Engineer: A proline sits in one of the strands at the binding site of our target, a surface-adhesin protein E-like domain-containing protein.

The target sequence is: MKKLCLFLMLFSFTAITHAEEKKPLTEAELASQAKEVEVMLSNPKIGAQFTPLSKTDEDNTIGYSYLDKNSIKLHPYNNKIRIFKEVSNYVPALVQNIDNVKTPYHTVVINYYANCDKKEIAKGKIELIENYFAEGKLINTIDIPSRWMRAEKGDEKHKLMVIACSLPLNS

The starting minibinder, 79 residues long, is: MTEDERYAREREAYLDELEREYPEIMSPDIREYLQFLLVQATGPSGPSEPAARERALAQYRAQIRALLREIREYARRAA

Modelled complex:
Amino acid sequence: MKKLCLFLMLFSFTAITHAEEKKPLTEAELASQAKEVEVMLSNPKIGAQFTPLSKTDEDNTIGYSYLDKNSIKLHPYNNKIRIFKEVSNYVPALVQNIDNVKTPYHTVVINYYANCDKKEIAKGKIELIENYFAEGKLINTIDIPSRWMRAEKGDEKHKLMVIACSLPLNS
Amino acid sequence: MTEDERYAREREAYLDELEREYPEIMSPDIREYLQFLLVQATGPSGPSEPAARERALAQYRAQIRALLREIREYARRAA
Repeated sequence: MKKLCLFLMLFSFTAITHAEEKKPLTEAELASQAKEVEVMLSNPKIGAQFTPLSKTDEDNTIGYSYLDKNSIKLHPYNNKIRIFKEVSNYVPALVQNIDNVKTPYHTVVINYYANCDKKEIAKGKIELIENYFAEGKLINTIDIPSRWMRAEKGDEKHKLMVIACSLPLNS
Repeated sequence: MTEDERYAREREAYLDELEREYPEIMSPDIREYLQFLLVQATGPSGPSEPAARERALAQYRAQIRALLREIREYARRAA
């Protein structure tokens, strides 16, 4: 295993604030989380539609991110730019406060733009969705324009850009 | 040699095999991504049960070959 992955998992545990917000899971909660992860990872669409990108484990939440291979298309106004989706599943669900109601969601979809020739990437619309693999109700949309960023080796989204630029377009 | 070291050598041998089969598309970046996929099966965070590990490995190897066929077909059309 590369030291980079280990280093990223070894966040500095500073400030009492982190401890106050993040109670350890009970044995029952850990077992439930592990079983739910097992079920989620058994989805037959993994590999066929969703190719793995990363796993995170922080704040008592396990996240799995995928490129949606079926989402890859050309930008309608610039054929040098690809549009595609990163789909991230979270166990247990994340929570957002919408109209004073704590609303759970299992999926975050980030729409990306990539210029494959320049190796640059930009975030588009973010969608929060009820169930794993973008199934179920759309809970919220966050439309935060972002600047073009380099996605070279060592950059956060390098792997995503490489694979999304190597695969065929899907209508 | 430890079990982790044995799996690491097996992953490298498989990646070498794939590079021989798909030479026109096997960049260092693609190889690194395929290594990441194999680590999901035989790395430290993979299944602890031997039977589950073998199933995961078979699934990832099938996914990798399907992925490489897609990339190669696309690269040949773009050429």

Analyst: That is target Pro52. The binder's second helix meets it through Tyr33, Phe36 and Leu37, while the third reaches target Gly47, Lys69, Arg82 and the stretch from Ser166 to Pro168. Every structure here, and every gain, loss or tie, is computed rather than measured.

Engineer: Each step makes a replacement in the parent sequence, the best design so far. Is the binder predicted to bind better with Q59K?

Analyst: No, about the same. Binder Gln59, on the third helix, has no lasting contact with the target, and lysine finds none either. The parent sequence stays.

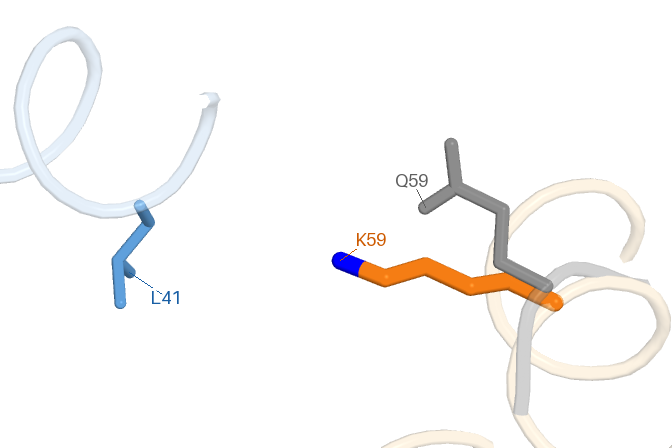
Q59K is shown near target Leu41, with the old side chain gray, the new one orange and target residues blue, as in all the close-ups. The close-ups each come from a single predicted structure, whose polar contacts are dashed; the text goes by what most predictions agree on, which may be fewer bonds.

Engineer: So if I introduce S45D, does predicted binding go down?

Analyst: No, it goes up, and S45D joins the parent sequence. Binder Ser45 lies in a loop and only grazes target Lys55. Aspartate makes no persistent contact, so the contacts don't explain the gain, though longer-range attraction to that lysine is possible.

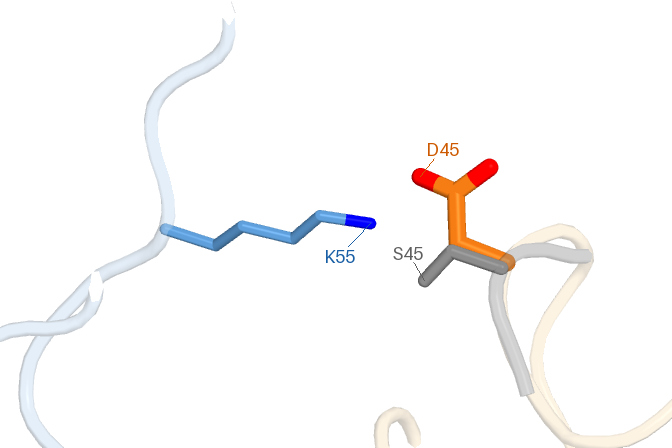
S45D is shown with target Lys55.

Engineer: What verdict would you give D29E?

Analyst: Unfavourable; predicted binding goes down. Binder Asp29, on the second helix, hydrogen-bonds to target His158 and rests against Val162. Glutamate keeps the Val162 contact but loses the hydrogen bond, and binder Glu32 loses its salt bridge to target Lys153. The charge is unchanged, so the extra length probably misplaces the carboxylate. Asp29 stays.

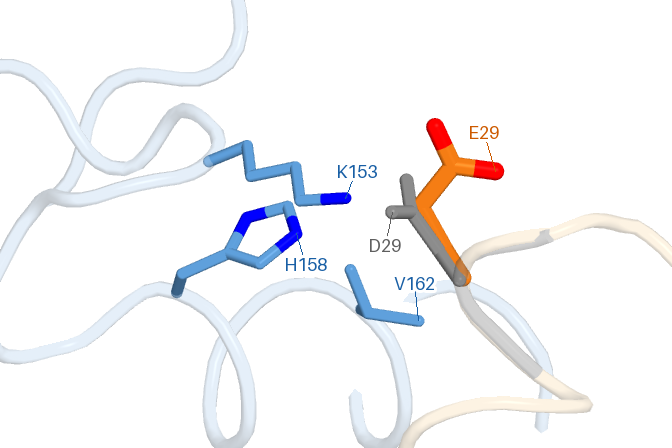
D29E is shown with target Lys153, His158 and Val162.

Engineer: Explain how A52E changes binding.

Analyst: It leaves predicted binding about as is. Neither alanine nor glutamate engages the target from this spot on the binder's third helix. Binder Glu70 slips off target Pro168, at no evident cost. The replacement is not kept.

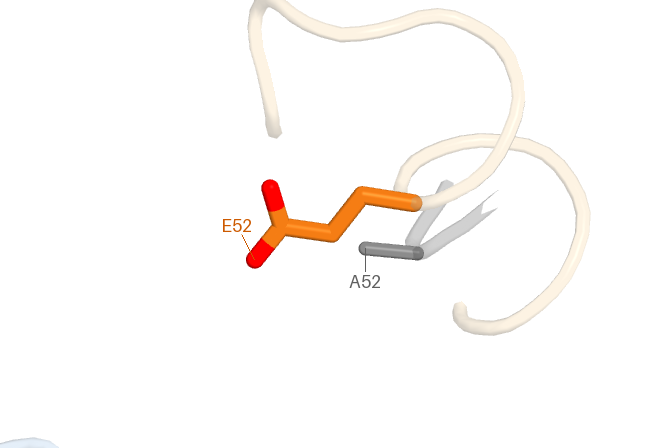
A52E is shown with no target residue close enough to draw.

Engineer: Does the binder bind better with Q35H?

Analyst: No, the prediction is about the same, so Gln35 remains. It is on the binder's second helix, among interface residues, but neither it nor histidine holds a contact with the target.

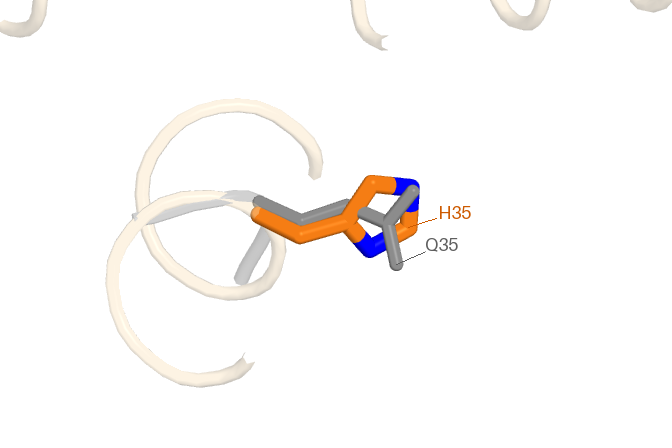
Q35H is shown without target residues, as none lies near enough.

Engineer: If I introduce Y33E, does binding go down?

Analyst: Yes, predicted binding drops sharply. Binder Tyr33, on the second helix, hydrogen-bonds to target Thr51 and the backbone of Pro52, and lies against Lys159 and Ile163. With glutamate, the binder has no reliable placement on the target. A shorter, charged side chain presumably cannot replace a ring that both covers nonpolar surface and carries a hydrogen-bond donor. Tyr33 stays.

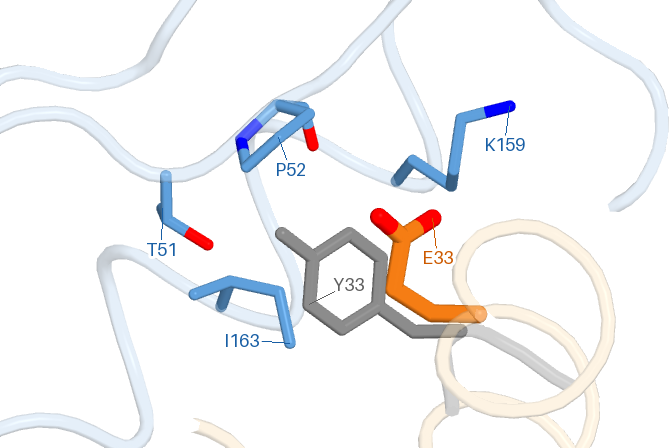
Y33E, laid onto the earlier design's pose, is shown with target Thr51, Pro52, Lys159 and Ile163.

Engineer: What is your verdict on F36E?

Analyst: Favourable; predicted binding goes up. Binder Phe36, a turn further along that helix, sits against target Pro52 and Leu53. Glutamate instead lies along target Lys159 and forms a salt bridge with it, and binder Glu32 now does likewise. Binder Tyr33 gains contact with target Leu53 but loses its hydrogen bond to Thr51, and binder Tyr74 stops packing against target Arg82. Pairing acids with Lys159 seems to outweigh those losses. F36E enters the parent sequence.

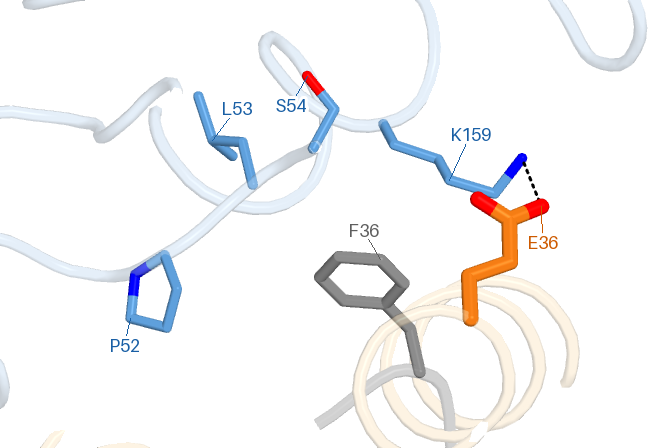
F36E is shown with target Pro52, Leu53, Ser54 and Lys159.

Engineer: What does R55N do?

Analyst: It leaves computed binding essentially as is. Binder Arg55, on the third helix, only brushes target Glu38, and asparagine has no stable contact. Opposite charges that hardly meet apparently contribute little. The parent sequence is unchanged.

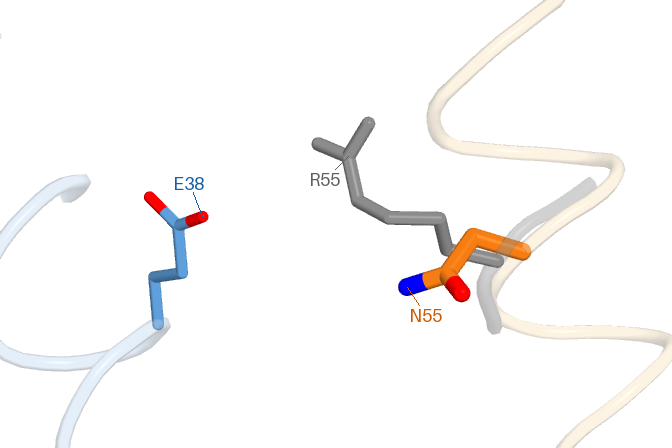
R55N is shown with target Glu38.

Engineer: Does the binder bind better with Y74R?

Analyst: No, it is predicted to bind worse. Binder Tyr74, late in the third helix, hydrogen-bonds to target Arg82 and covers Ser166, Leu167 and Pro168. Arginine still touches Leu167 and Pro168, and hydrogen-bonds to the backbone of Cys165 and Ser166. But it puts a positive charge beside Arg82, and repulsion in place of a hydrogen bond likely costs more than the new bonds return. Tyr74 stays.

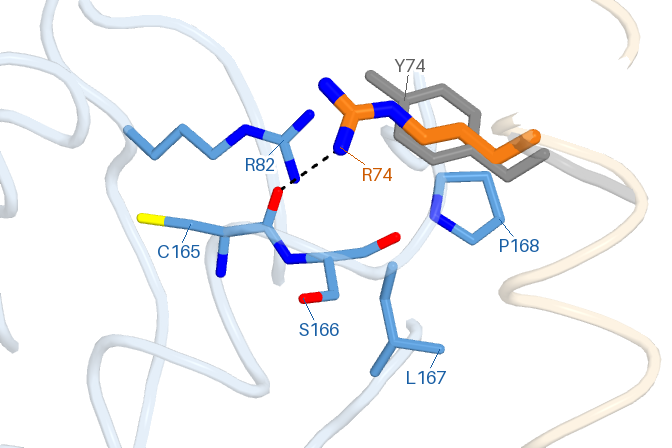
Y74R is shown with target Arg82, Cys165, Ser166, Leu167 and Pro168.

Engineer: So if I introduce E36K, does binding go down?

Analyst: Yes, it falls steeply in the prediction. Binder Glu36 has its salt bridge to target Lys159, whereas the lysine variant finds no dependable binding arrangement. Acid ranks above phenylalanine here and base far below acid, which suggests that this position responds to the charge of Lys159. Glu36 stays.

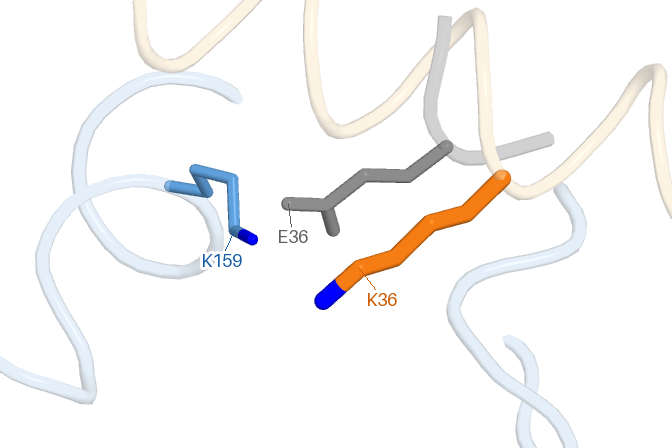
E36K is shown with target Lys159.

Engineer: What verdict would you give L67N?

Analyst: Strongly unfavourable; predicted binding goes far down. Binder Leu67, on the third helix, nestles against target Thr51 and Leu167. With asparagine, the complex cannot be modelled with confidence. A shorter, polar side chain probably leaves that largely nonpolar patch poorly filled. Leu67 stays.

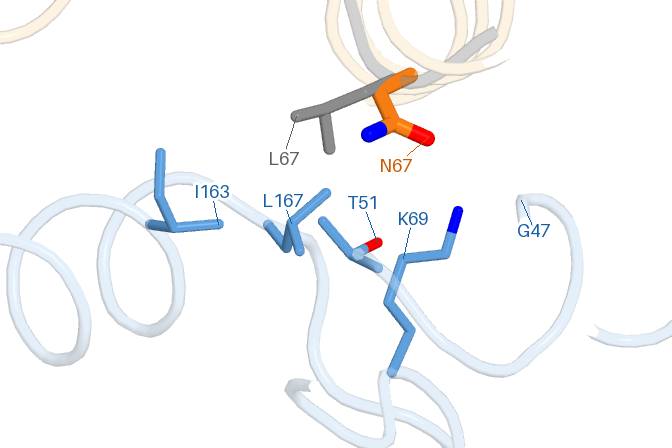
L67N, laid onto the earlier design's pose, is shown with target Gly47, Thr51, Lys69, Ile163 and Leu167.

Engineer: Explain how R77K changes binding.

Analyst: Expected binding hardly moves. Binder Arg77, near the end of the third helix, just skims target Pro168. Lysine keeps the charge and makes no regular contact, so little is at stake. It is not carried forward.

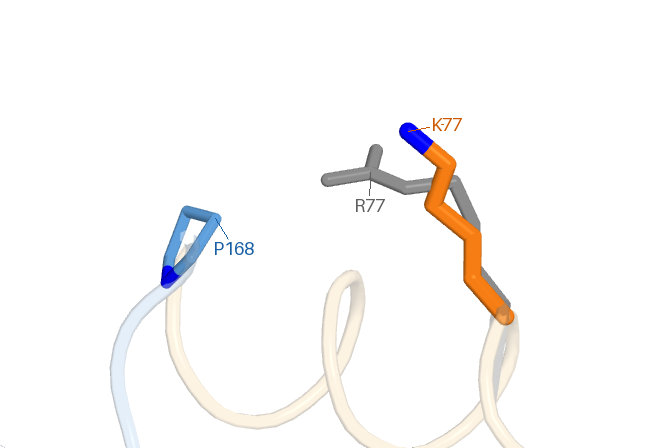
R77K is shown with target Pro168.

Engineer: Does the binder bind better with L67F?

Analyst: No, worse by the prediction. Phenylalanine keeps leucine's contact with target Leu167 but trades Thr51 for Ile163, and binder Tyr33 loses touch with target Lys159. Being hydrophobic appears insufficient here, as the larger, flat ring may fit less well and disturb its neighbours. The parent sequence keeps Leu67.

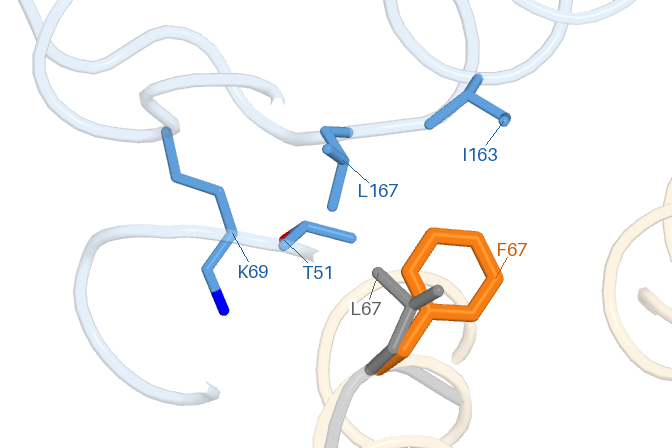
L67F is shown with target Thr51, Lys69, Ile163 and Leu167.

Engineer: If I introduce L37A, does binding go down?

Analyst: Yes, the predicted drop is large. Binder Leu37, on the second helix, presses on target Pro52 and Leu53, and the alanine variant has no convincing docked position. A methyl group is probably too small to reach that nonpolar stretch of strand. Leu37 stays.

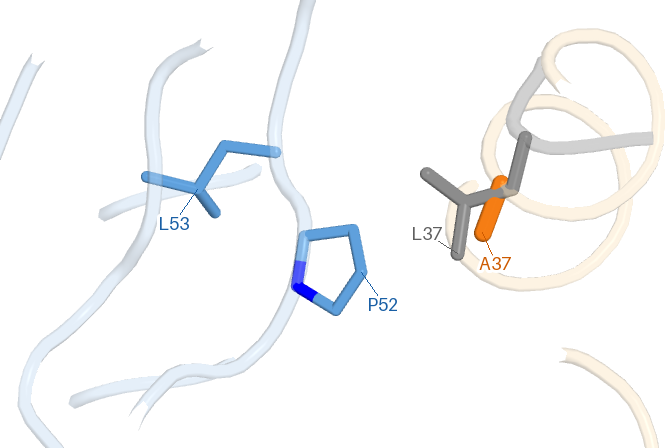
L37A is shown with target Pro52 and Leu53.

Engineer: What is your verdict on Y60F?

Analyst: Neutral; predicted binding is flat. Binder Tyr60, on the third helix, leans on target Pro52, and phenylalanine does the same, so the hydroxyl seems dispensable. Binder Tyr33 again loses contact with target Lys159, so that loss alone is unlikely to explain the L67F result. The parent sequence stands.

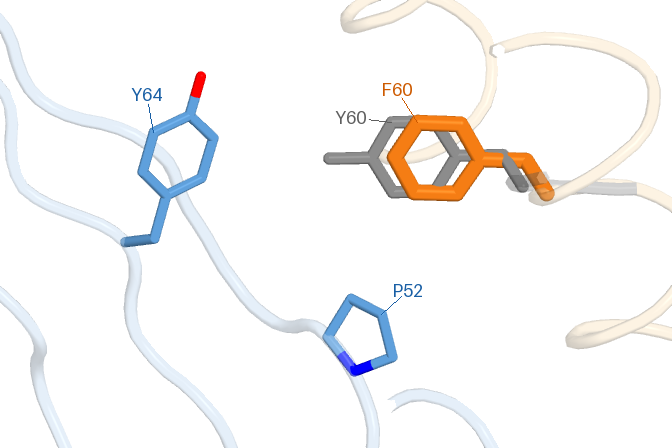
Y60F is shown with target Pro52 and Tyr64.

Engineer: What does Q63I do?

Analyst: It boosts predicted binding. Binder Gln63, on the third helix, touches only target Gly47, while isoleucine reaches Ile46 and Pro52 as well. A branched hydrocarbon plausibly suits this nonpolar corner better than an amide. Elsewhere, binder Asp45 gains a backbone hydrogen bond with target Lys55, and binder Tyr33 leaves target Lys159. Q63I goes into the parent sequence.

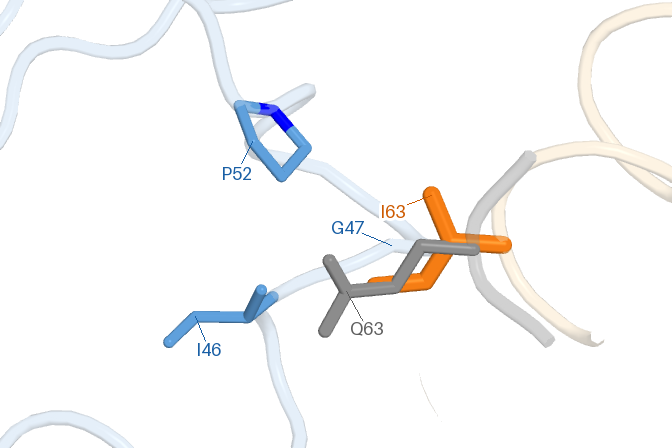
Q63I is shown with target Ile46, Gly47 and Pro52.

Engineer: Does the binder bind better with L67Q?

Analyst: No, it is predicted to be worse. Glutamine hydrogen-bonds to target Thr51 but gives up leucine's packing against Thr51 and Leu167, and the bond apparently does not repay that. With asparagine and phenylalanine also falling short, the position seems to need both leucine's shape and its nonpolar character. Leu67 stays.

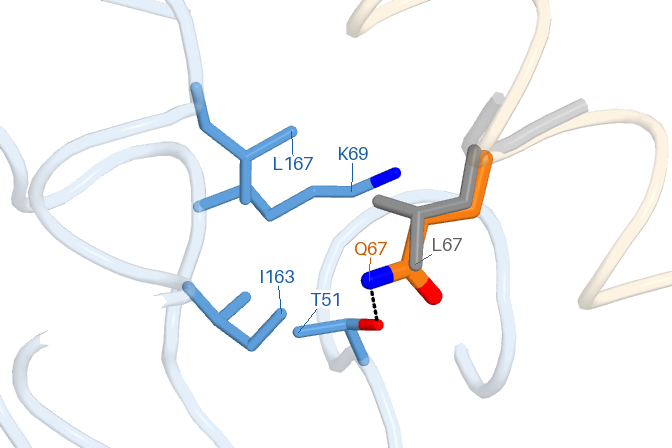
L67Q is shown with target Thr51, Lys69, Ile163 and Leu167.

Engineer: Which design comes out best overall?

Analyst: The one carrying F36E+S45D+Q63I. It is predicted to bind far better than the starting design, with a confidently modelled interface.

Its sequence is: MTEDERYAREREAYLDELEREYPEIMSPDIREYLQELLVQATGPDGPSEPAARERALAQYRAIIRALLREIREYARRAA

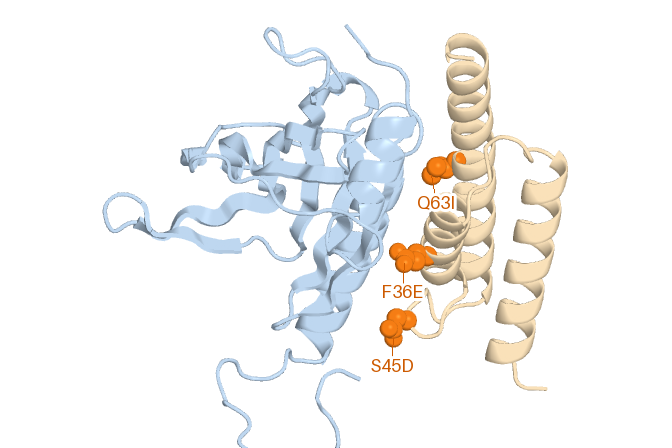
The whole final complex is shown with the target pale blue, the binder pale orange and the side chains that differ from the start as orange spheres.

Engineer: What does this target want from a binder?

Analyst: The predictions favor nonpolar cover around target Pro52, supplied by binder Leu37, Ile63 and an aromatic ring at 60. They favor tyrosine at 33, bonding to the Pro52 backbone and touching target Leu53 and Ile163, and leucine at 67, against target Thr51 and Leu167.

Around that core, they favor well-placed polar groups: the short Asp29 at target His158, Glu32 and Glu36 at target Lys159, and Tyr74 at target Arg82. Aspartate at binder position 45 also helps, for less certain reasons. Binder Gln40, Glu70 and Ile71 contact target Leu53, Lys69 and Ser166 respectively, but are untested.

The predictions argue against positive charge facing target Lys159 or Arg82, and against lengthening binder Asp29, shrinking Leu37, making Tyr33 an acid, or putting an amide or a bulky ring at 67. The replacements tried at binder positions 35, 52, 55, 59 and 77, which have little or no target contact, make little predicted difference.